# Reading a nanobody interface on phosphoglycerate mutase

The surface this nanobody covers is a patchwork of helices and loops on the 2,3-diphosphoglycerate-dependent phosphoglycerate mutase of Tissierellia. It mixes aromatic and aliphatic side chains with polar and charged ones.

Target sequence: MCRLILIRHEMSVGNLTHTFAGKEVKLATIGKLRTKNTRREFNKLKLKNPIFIASEYKRAQETAKYVLQKKYYEKLRVTKYVNEIDFGDLVGRTFKENIEHYGESLNEWMLGPDRTAPPSGESFQNAFKRVKIFLDKIKLYEGDIVVFTHEGFIQLVLGYENKKIKTQKIKNGKIKIVNIR

Starting nanobody: QVQLQESGGGLVQAGGSLKLSCTASGLPDYVGMMGWFRQIARKKREFVASINLETGETNYLDSVKGRFIISRDDAKNTLYLQMNSLKPEDTAVYYCAAFLSFGSDGAPFAIKYWGQGTQVTVSS

Predicted starting complex, target first:
Amino acid sequence: MCRLILIRHEMSVGNLTHTFAGKEVKLATIGKLRTKNTRREFNKLKLKNPIFIASEYKRAQETAKYVLQKKYYEKLRVTKYVNEIDFGDLVGRTFKENIEHYGESLNEWMLGPDRTAPPSGESFQNAFKRVKIFLDKIKLYEGDIVVFTHEGFIQLVLGYENKKIKTQKIKNGKIKIVNIR
Amino acid sequence: QVQLQESGGGLVQAGGSLKLSCTASGLPDYVGMMGWFRQIARKKREFVASINLETGETNYLDSVKGRFIISRDDAKNTLYLQMNSLKPEDTAVYYCAAFLSFGSDGAPFAIKYWGQGTQVTVSS
């Protein structure tokens, strides 16, 4: 049985500034401090044959660094398949700044992000394709898959069976457990 | 159950004013923004205005800036759109919308809840 353990990265600089954050955005100081709570909750888990994975995004890898024992962090595998939804050219701006910059051209995306990507980004349907690849790779594994990732990726996993992103709130540092059949 | 109910639409002469209301009930904590969209006949809905429920920050379609004012009464869970200096091209069905909260990492932007719409007609 494969147990998927999904951990949303702790608070980033982008979270504090309300910007669409790119790959290089790091944990905020308060986020680094809060990893102690995430580590405490993580250490309560009884892991079986664990594999440790993080997205390519610095904030996810930094969260893994503070949460994992050094010996496990040294074996951390990095993959694009667990990245946050790619917001493309919206990255680096707040919602207000993107509305001011793009105006009416964002309307299609705002009305239908399932099928419409932001400029140079991903629609939810496109993101589900890489979620499928990831789930297919892990489904036969006997043990725990620990993934340091993002709210959007977690919501895609939770909504995968219905091909509809599950928009429930996943707080920074939250651990979500999913059993894979 | 989330419900959004618009009111305040009607017929008005060009240059006139209307104030739209949207009463919300059952909004979950993860709704971070509310706003107005409009549908001009035979066109897709278009963004008009929004307000961030946490910060109070407002955004407007360029063509309505300075004429329309979005506001909220937290005590009544009511969203308002004051529409001044109305033009015939403002004729549309106006929809109240509630948006999912977006964390600072750009978590999914999706309009989750729509009202039924209220007609605004601006005559020459």

Every structure here is predicted, and every outcome is computed from such a prediction rather than measured. Each design is built on the best one so far, called the reference, and compared with it. Numbering runs sequentially along each chain, without an antibody scheme. Names such as F95 denote target residues, while the binder's are given by position.

## Design 1

Q: In CDR3, F at position 109 rests against the target's F95, W109 and M110. Which direction does predicted binding move with F to L at position 109?

A: Nowhere; it stays about flat, and the reference stands. Leucine leans on F87 instead, and the backbone at position 103 gains a hydrogen bond to E151. Another sizeable hydrophobic side chain apparently serves here.

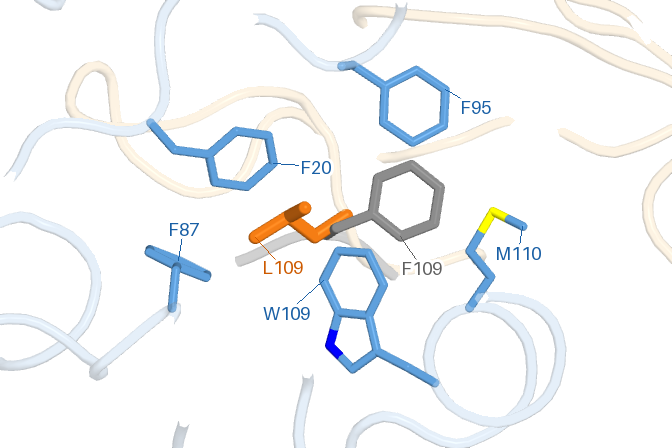
F to L at position 109 near F87, F95, W109 and M110, with the old side chain gray, the new one orange and target residues blue. These views use one predicted model apiece and draw its polar contacts as dashes; a bond that most other predictions lack is treated as absent in the text.

## Design 2

Q: The swaps are E to Y at position 57, in CDR2, and I to L at position 111, in CDR3. The glutamate has no steady contact, and the isoleucine grazes M110 and L111. Is this variant predicted to be a stronger binder?

A: No, it is predicted to be weaker, and is dropped. Its placement on the target is uncertain, so contacts cannot explain the result or single out either swap.

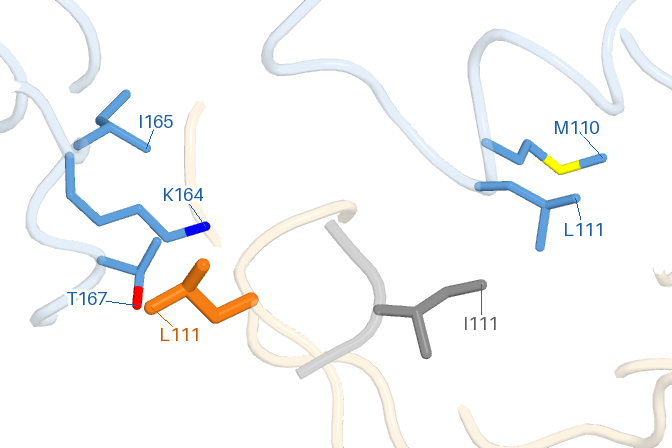
I to L at position 111, laid onto the earlier pose, near M110 and L111.

## Design 3

Q: In CDR3, serine 104 of the binder hydrogen-bonds to the backbone of G14 and N15 and touches H18. The neighbouring aspartate forms a salt bridge with R8 and a hydrogen bond with H9, close to the like-charged E84. What's the verdict on S to L at position 104 with D to E at position 105?

A: Neutral. Predicted binding is about unchanged, and the reference stays. Leucine meets F87, while glutamate lies against G14 and N15 and hydrogen-bonds to N15. The new contacts may roughly repay the old.

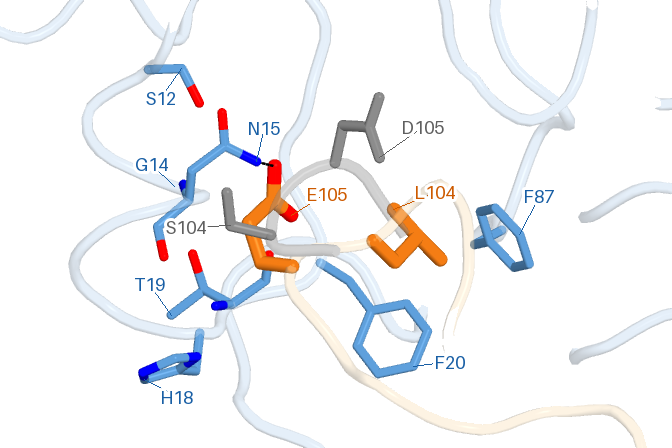
S to L at position 104 and D to E at position 105 near G14, N15 and F87, with the old binder laid onto the new pose.

## Design 4

Q: Two CDR3 swaps come together: G to Y at position 103, which has no lasting contact, and K to R at position 112, which brushes T167. Does the variant still hold onto the target as well as before?

A: Yes, about as well in the model, so neither swap is kept. Tyrosine lies on N15 with a backbone hydrogen bond, and position 30 reaches K169. Arginine sits near the positive K164, however, which may offset those gains.

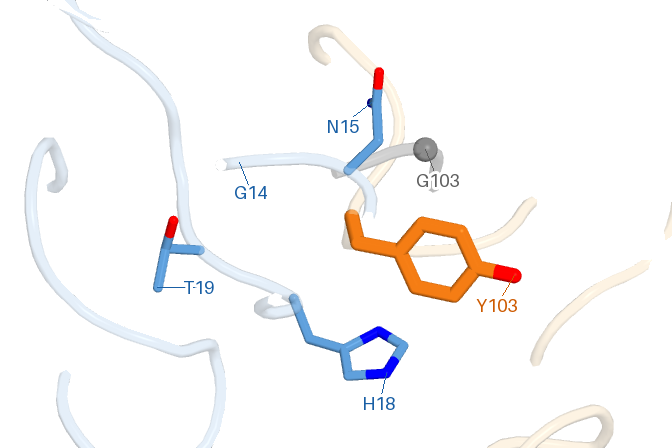
G to Y at position 103 near G14, N15, H18 and T19.

## Design 5

Q: The aspartate at position 105 pairs with R8 and H9 but lies near E84. Following D to S at position 105, how does the binder compare with the reference?

A: It is predicted to bind comparably, and the reference remains. The pose shifts, with serine touching T19 and position 102 reaching Q155. The salt bridge seems dispensable at this stage, perhaps because repulsion from E84 disappears with it.

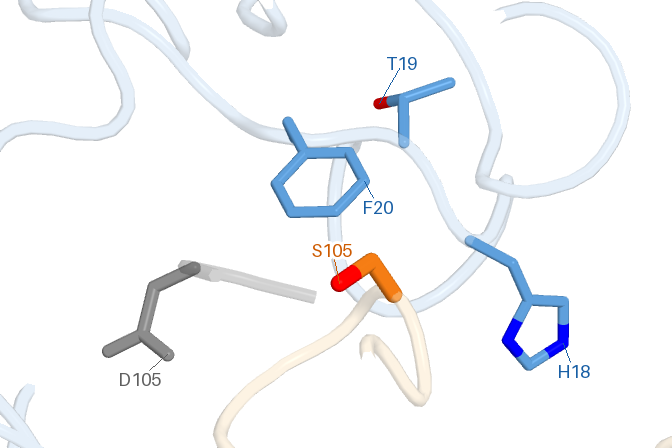
D to S at position 105 near H18, T19 and F20, with the old binder laid onto the new pose.

## Design 6

Q: In CDR3, the proline at position 108 contacts F124, G152, Q155 and I165, and the alanine at position 110 skims P113. Which direction does predicted binding move with P to A at position 108 and A to I at position 110?

A: Upward, and this becomes the reference. Alanine settles on F20 and F87, while isoleucine covers P113 and F124. Position 102 gains I85 and F87, and the aspartate at position 105 escapes E84. The loop probably fits the hydrophobic surface better, though the credit cannot be divided between the swaps.

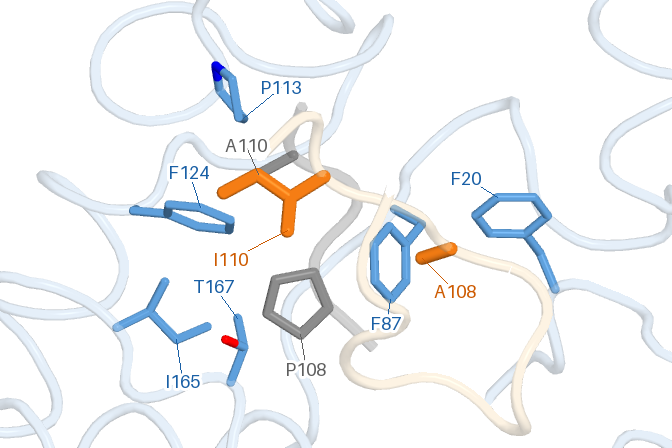
P to A at position 108 and A to I at position 110 near F20, F87, P113 and F124, with the old binder laid onto the new pose.

## Design 7

Q: The isoleucine at position 111 now sits against M110. With I to P at position 111, is the variant predicted to be a stronger binder?

A: Yes, stronger, and it takes over as the reference. Proline keeps the M110 contact. Around it, position 110 gains W109, position 104 gains F20, and the backbone at position 105 hydrogen-bonds to N15. Proline restricts backbone rotation, so it may hold CDR3 in a shape that suits the target.

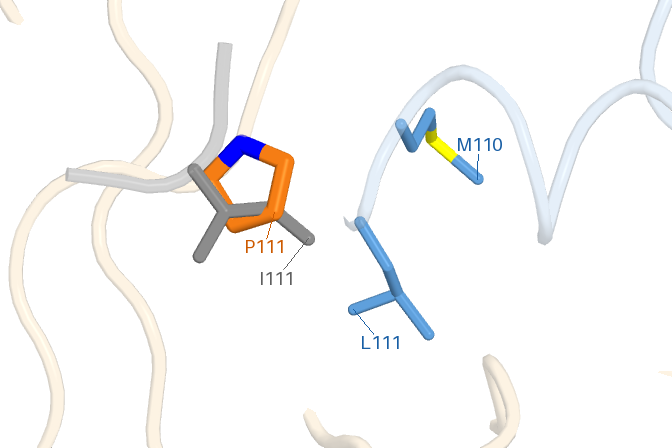
I to P at position 111 beside M110 and L111.

## Design 8

Q: The tyrosine at position 30, in CDR1, lies on K169. The aspartate at position 105 now forms salt bridges with R8 and R59, hydrogen-bonds to H9 and S12, and contacts G14 and N15. What's the verdict on Y to D at position 30 with D to E at position 105?

A: Neutral, with predicted binding about level and the reference unchanged. Glutamate keeps the polar network, adds a hydrogen bond to N15, and reaches A21. The new aspartate only grazes T167, Q168 and K169, so a loss there could mask a gain from the glutamate.

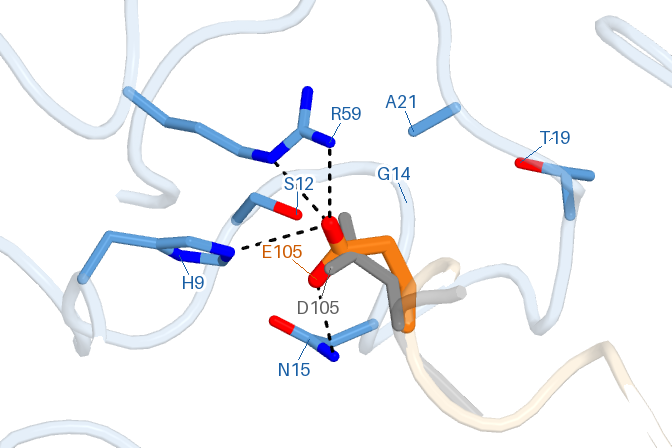
D to E at position 105 among H9, S12, N15, A21 and R59.

## Design 9

Q: The swaps are S to L at position 104, which touches F20 and F87, and P to F at position 111, which touches M110. Does the variant still hold onto the target as well as before?

A: No, it is predicted to hold on far less well, and is discarded. Both new side chains keep the same partners, but backbone hydrogen bonds from position 45 to N107 and position 58 to K96 disappear, as does position 102's contact with W109. Extra bulk or the missing proline may unseat the binder. Leucine is tolerated in design 3, which casts suspicion on phenylalanine, although the surroundings differ.

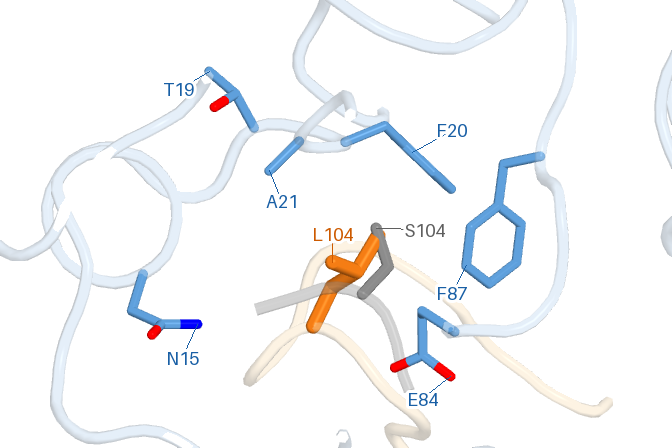
S to L at position 104 near F20, E84 and F87.

## Design 10

Q: In CDR1, position 30 contacts K169 and position 33 contacts F95. Following Y to V at position 30 and M to I at position 33, how does the binder compare with the reference?

A: It is predicted to bind worse, so both swaps are dropped. Each keeps its partner, and position 99 gains F95, but position 112 nears the like-charged K164 and position 105 loses its hydrogen bond to S12. Shorter, branched side chains may fit less snugly, though the contacts give no clear explanation.

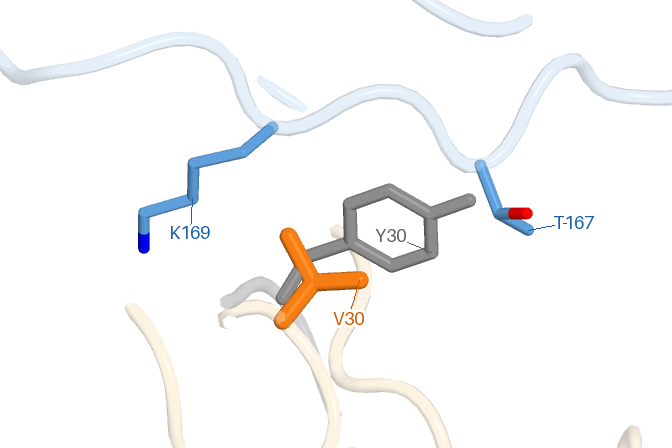
Y to V at position 30 near T167 and K169.

## Design 11

Q: Positions 109 and 111 rest on F95 and M110 respectively. Which direction does predicted binding move with F to A at position 109 and P to K at position 111?

A: Steeply downward, leaving the reference in place. No reliable pose emerges, so the explanation is tentative. Removing an aromatic ring and replacing proline with a flexible, charged residue could each undermine this hydrophobic contact.

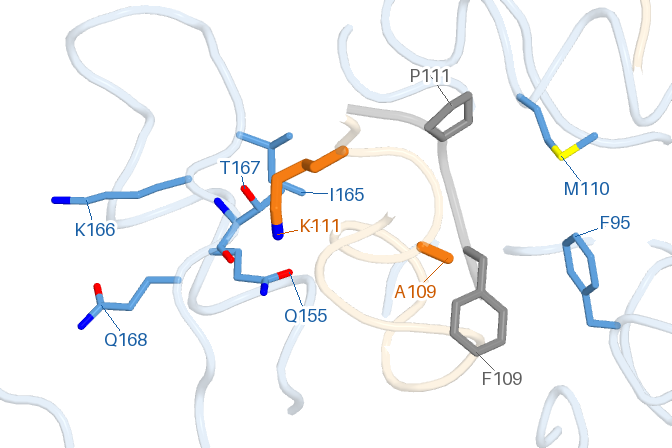
F to A at position 109 and P to K at position 111, laid onto the earlier pose, near F95 and M110.

## Design 12

Q: This design combines L to I at position 100, a CDR3 residue lying on T167, with F to D at position 109, which lies on F95. Is it predicted to be a stronger binder?

A: No, far weaker, and it is set aside. Isoleucine retains T167, but aspartate makes only glancing contact with F95 and M110. Position 102 trades F87 and W109 for I165, and the backbone bond to K96 goes. A charge on this hydrophobic patch is the likely problem, though isoleucine may contribute.

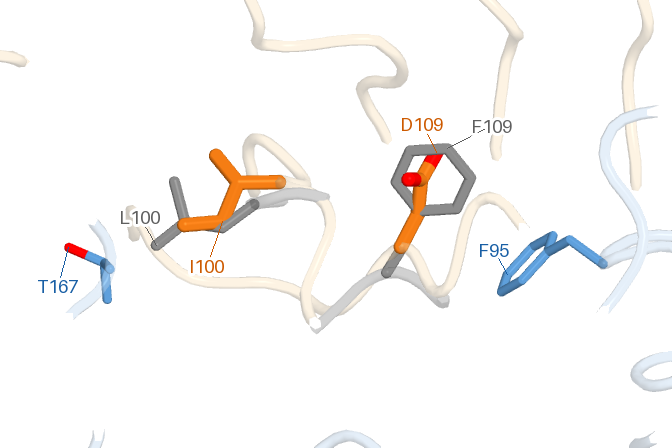
L to I at position 100 and F to D at position 109 near T167 and F95.

## Design 13

Q: In CDR3, the phenylalanine at position 102 contacts I85, F87, W109 and F124. The aspartate at position 105 engages R8, R59, H9, S12, G14 and N15. What's the verdict on F to V at position 102 with D to E at position 105?

A: Favourable: predicted binding improves, and this is the new reference. Valine keeps W109 and F124, and the backbone at position 101 gains a hydrogen bond to Q155. Glutamate retains the salt bridges and extends to A21. A smaller residue may let the loop settle while the longer acid fills the polar pocket, but neither swap is tested alone.

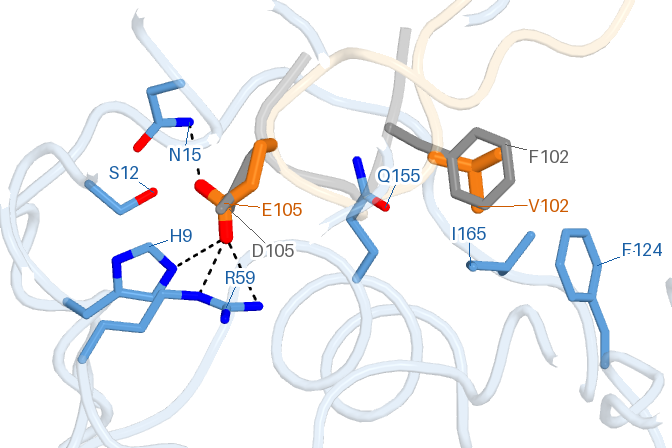
F to V at position 102 and D to E at position 105 near F124, Q155, H9, S12 and R59.

## Design 14

Q: The swaps are E to L at position 57, which now lies along K96, and A to P at position 107, a CDR3 residue touching T19 and F20. Does the variant still hold onto the target as well as before?

A: No, it holds on less well in the model, and the reference stays. Proline adds H18, but leucine finds no steady partner. The backbone bond to K96 and position 30's contact with K169 vanish, and position 62 approaches the like-charged E100. Losing the acid beside K96 may matter, as may stiffening the loop here.

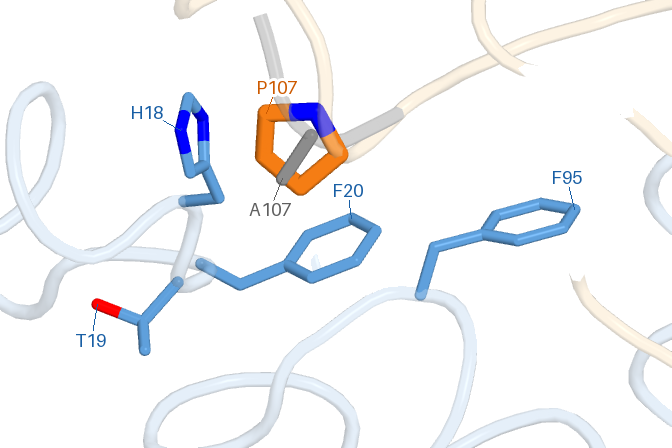
A to P at position 107 near H18, T19 and F20.

## Design 15

Q: The valine at position 102 nestles against W109 and F124. Following V to W at position 102, how does the binder compare with the reference?

A: It is predicted to bind far worse, and the swap is dropped. The pose shifts and tryptophan ends up on H18. The hydrogen bonds from position 101 to Q155 and position 105 to S12 are lost. The site takes valine or phenylalanine, but tryptophan is probably too large.

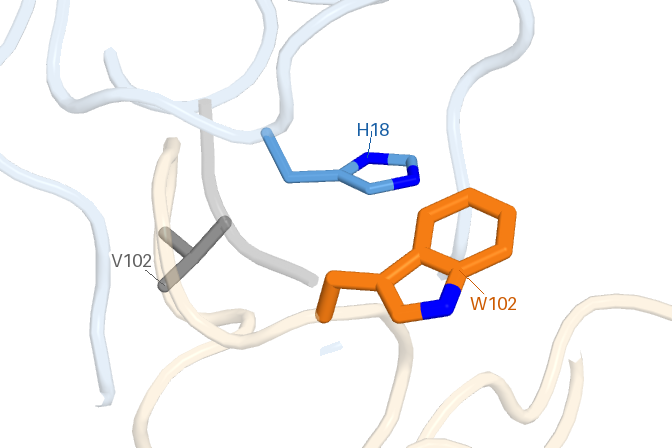
V to W at position 102 near H18, with the old binder laid onto the new pose.

## Design 16

Q: Position 100 contacts T167, and position 111 contacts M110. Which direction does predicted binding move with L to I at position 100 and P to F at position 111?

A: Sharply downward, so the reference holds. Both residues keep their partners, yet the backbone bonds to K96 and Q155 go, and position 102 leaves W109. As in design 9, replacing proline may distort the loop. However, the isoleucine also appears in design 12, so neither swap can be blamed alone.

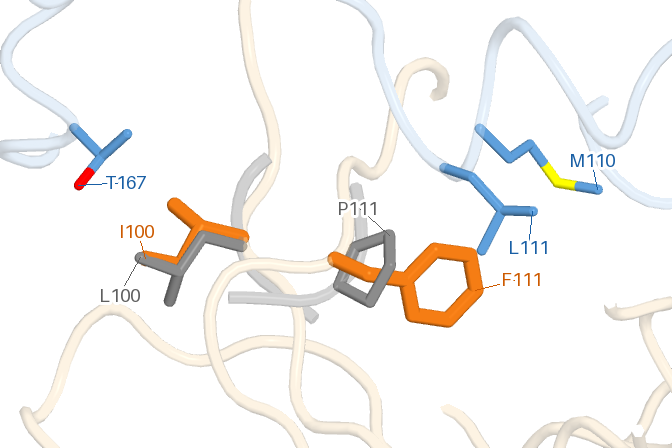
L to I at position 100 and P to F at position 111 near T167, M110 and L111.

## What the target wants

Design 13 is the best overall, with a confidently modelled interface and far better predicted binding than the start. It carries F to V at position 102, D to E at position 105, P to A at position 108, A to I at position 110 and I to P at position 111.

Final nanobody: QVQLQESGGGLVQAGGSLKLSCTASGLPDYVGMMGWFRQIARKKREFVASINLETGETNYLDSVKGRFIISRDDAKNTLYLQMNSLKPEDTAVYYCAAFLSVGSEGAAFIPKYWGQGTQVTVSS

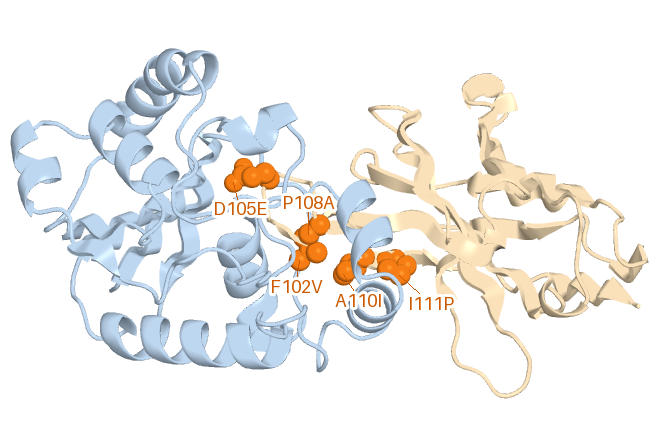
The final complex, with the target pale blue, the binder pale orange and the side chains that differ from the start as orange spheres.

The predictions favor a CDR3 that fits the hydrophobic surface without crowding it. That means valine at position 102 against W109 and F124, a small residue at position 108 on F20 and F87, and isoleucine at position 110 across W109, P113 and F124. Position 109 suits a sizeable hydrophobic residue beside F95. Proline at position 111, against M110, is the only gain traced to a single swap. An acid at position 105 complements R8, R59, H9 and S12, although serine is tolerated in the starting design.

Outside CDR3, positions 37, 45, 47 and 114 cover I99, M110 and L111, while the lysines at positions 44 and 65 pair with E108 and E100. These positions are untested. Several designs with weaker predicted binding lose position 58's backbone bond to K96, so it looks worth preserving.

The predictions argue most directly against tryptophan at position 102. On the less certain evidence of paired swaps, they also disfavor alanine or aspartate at position 109, phenylalanine or lysine at position 111, and isoleucine at position 100.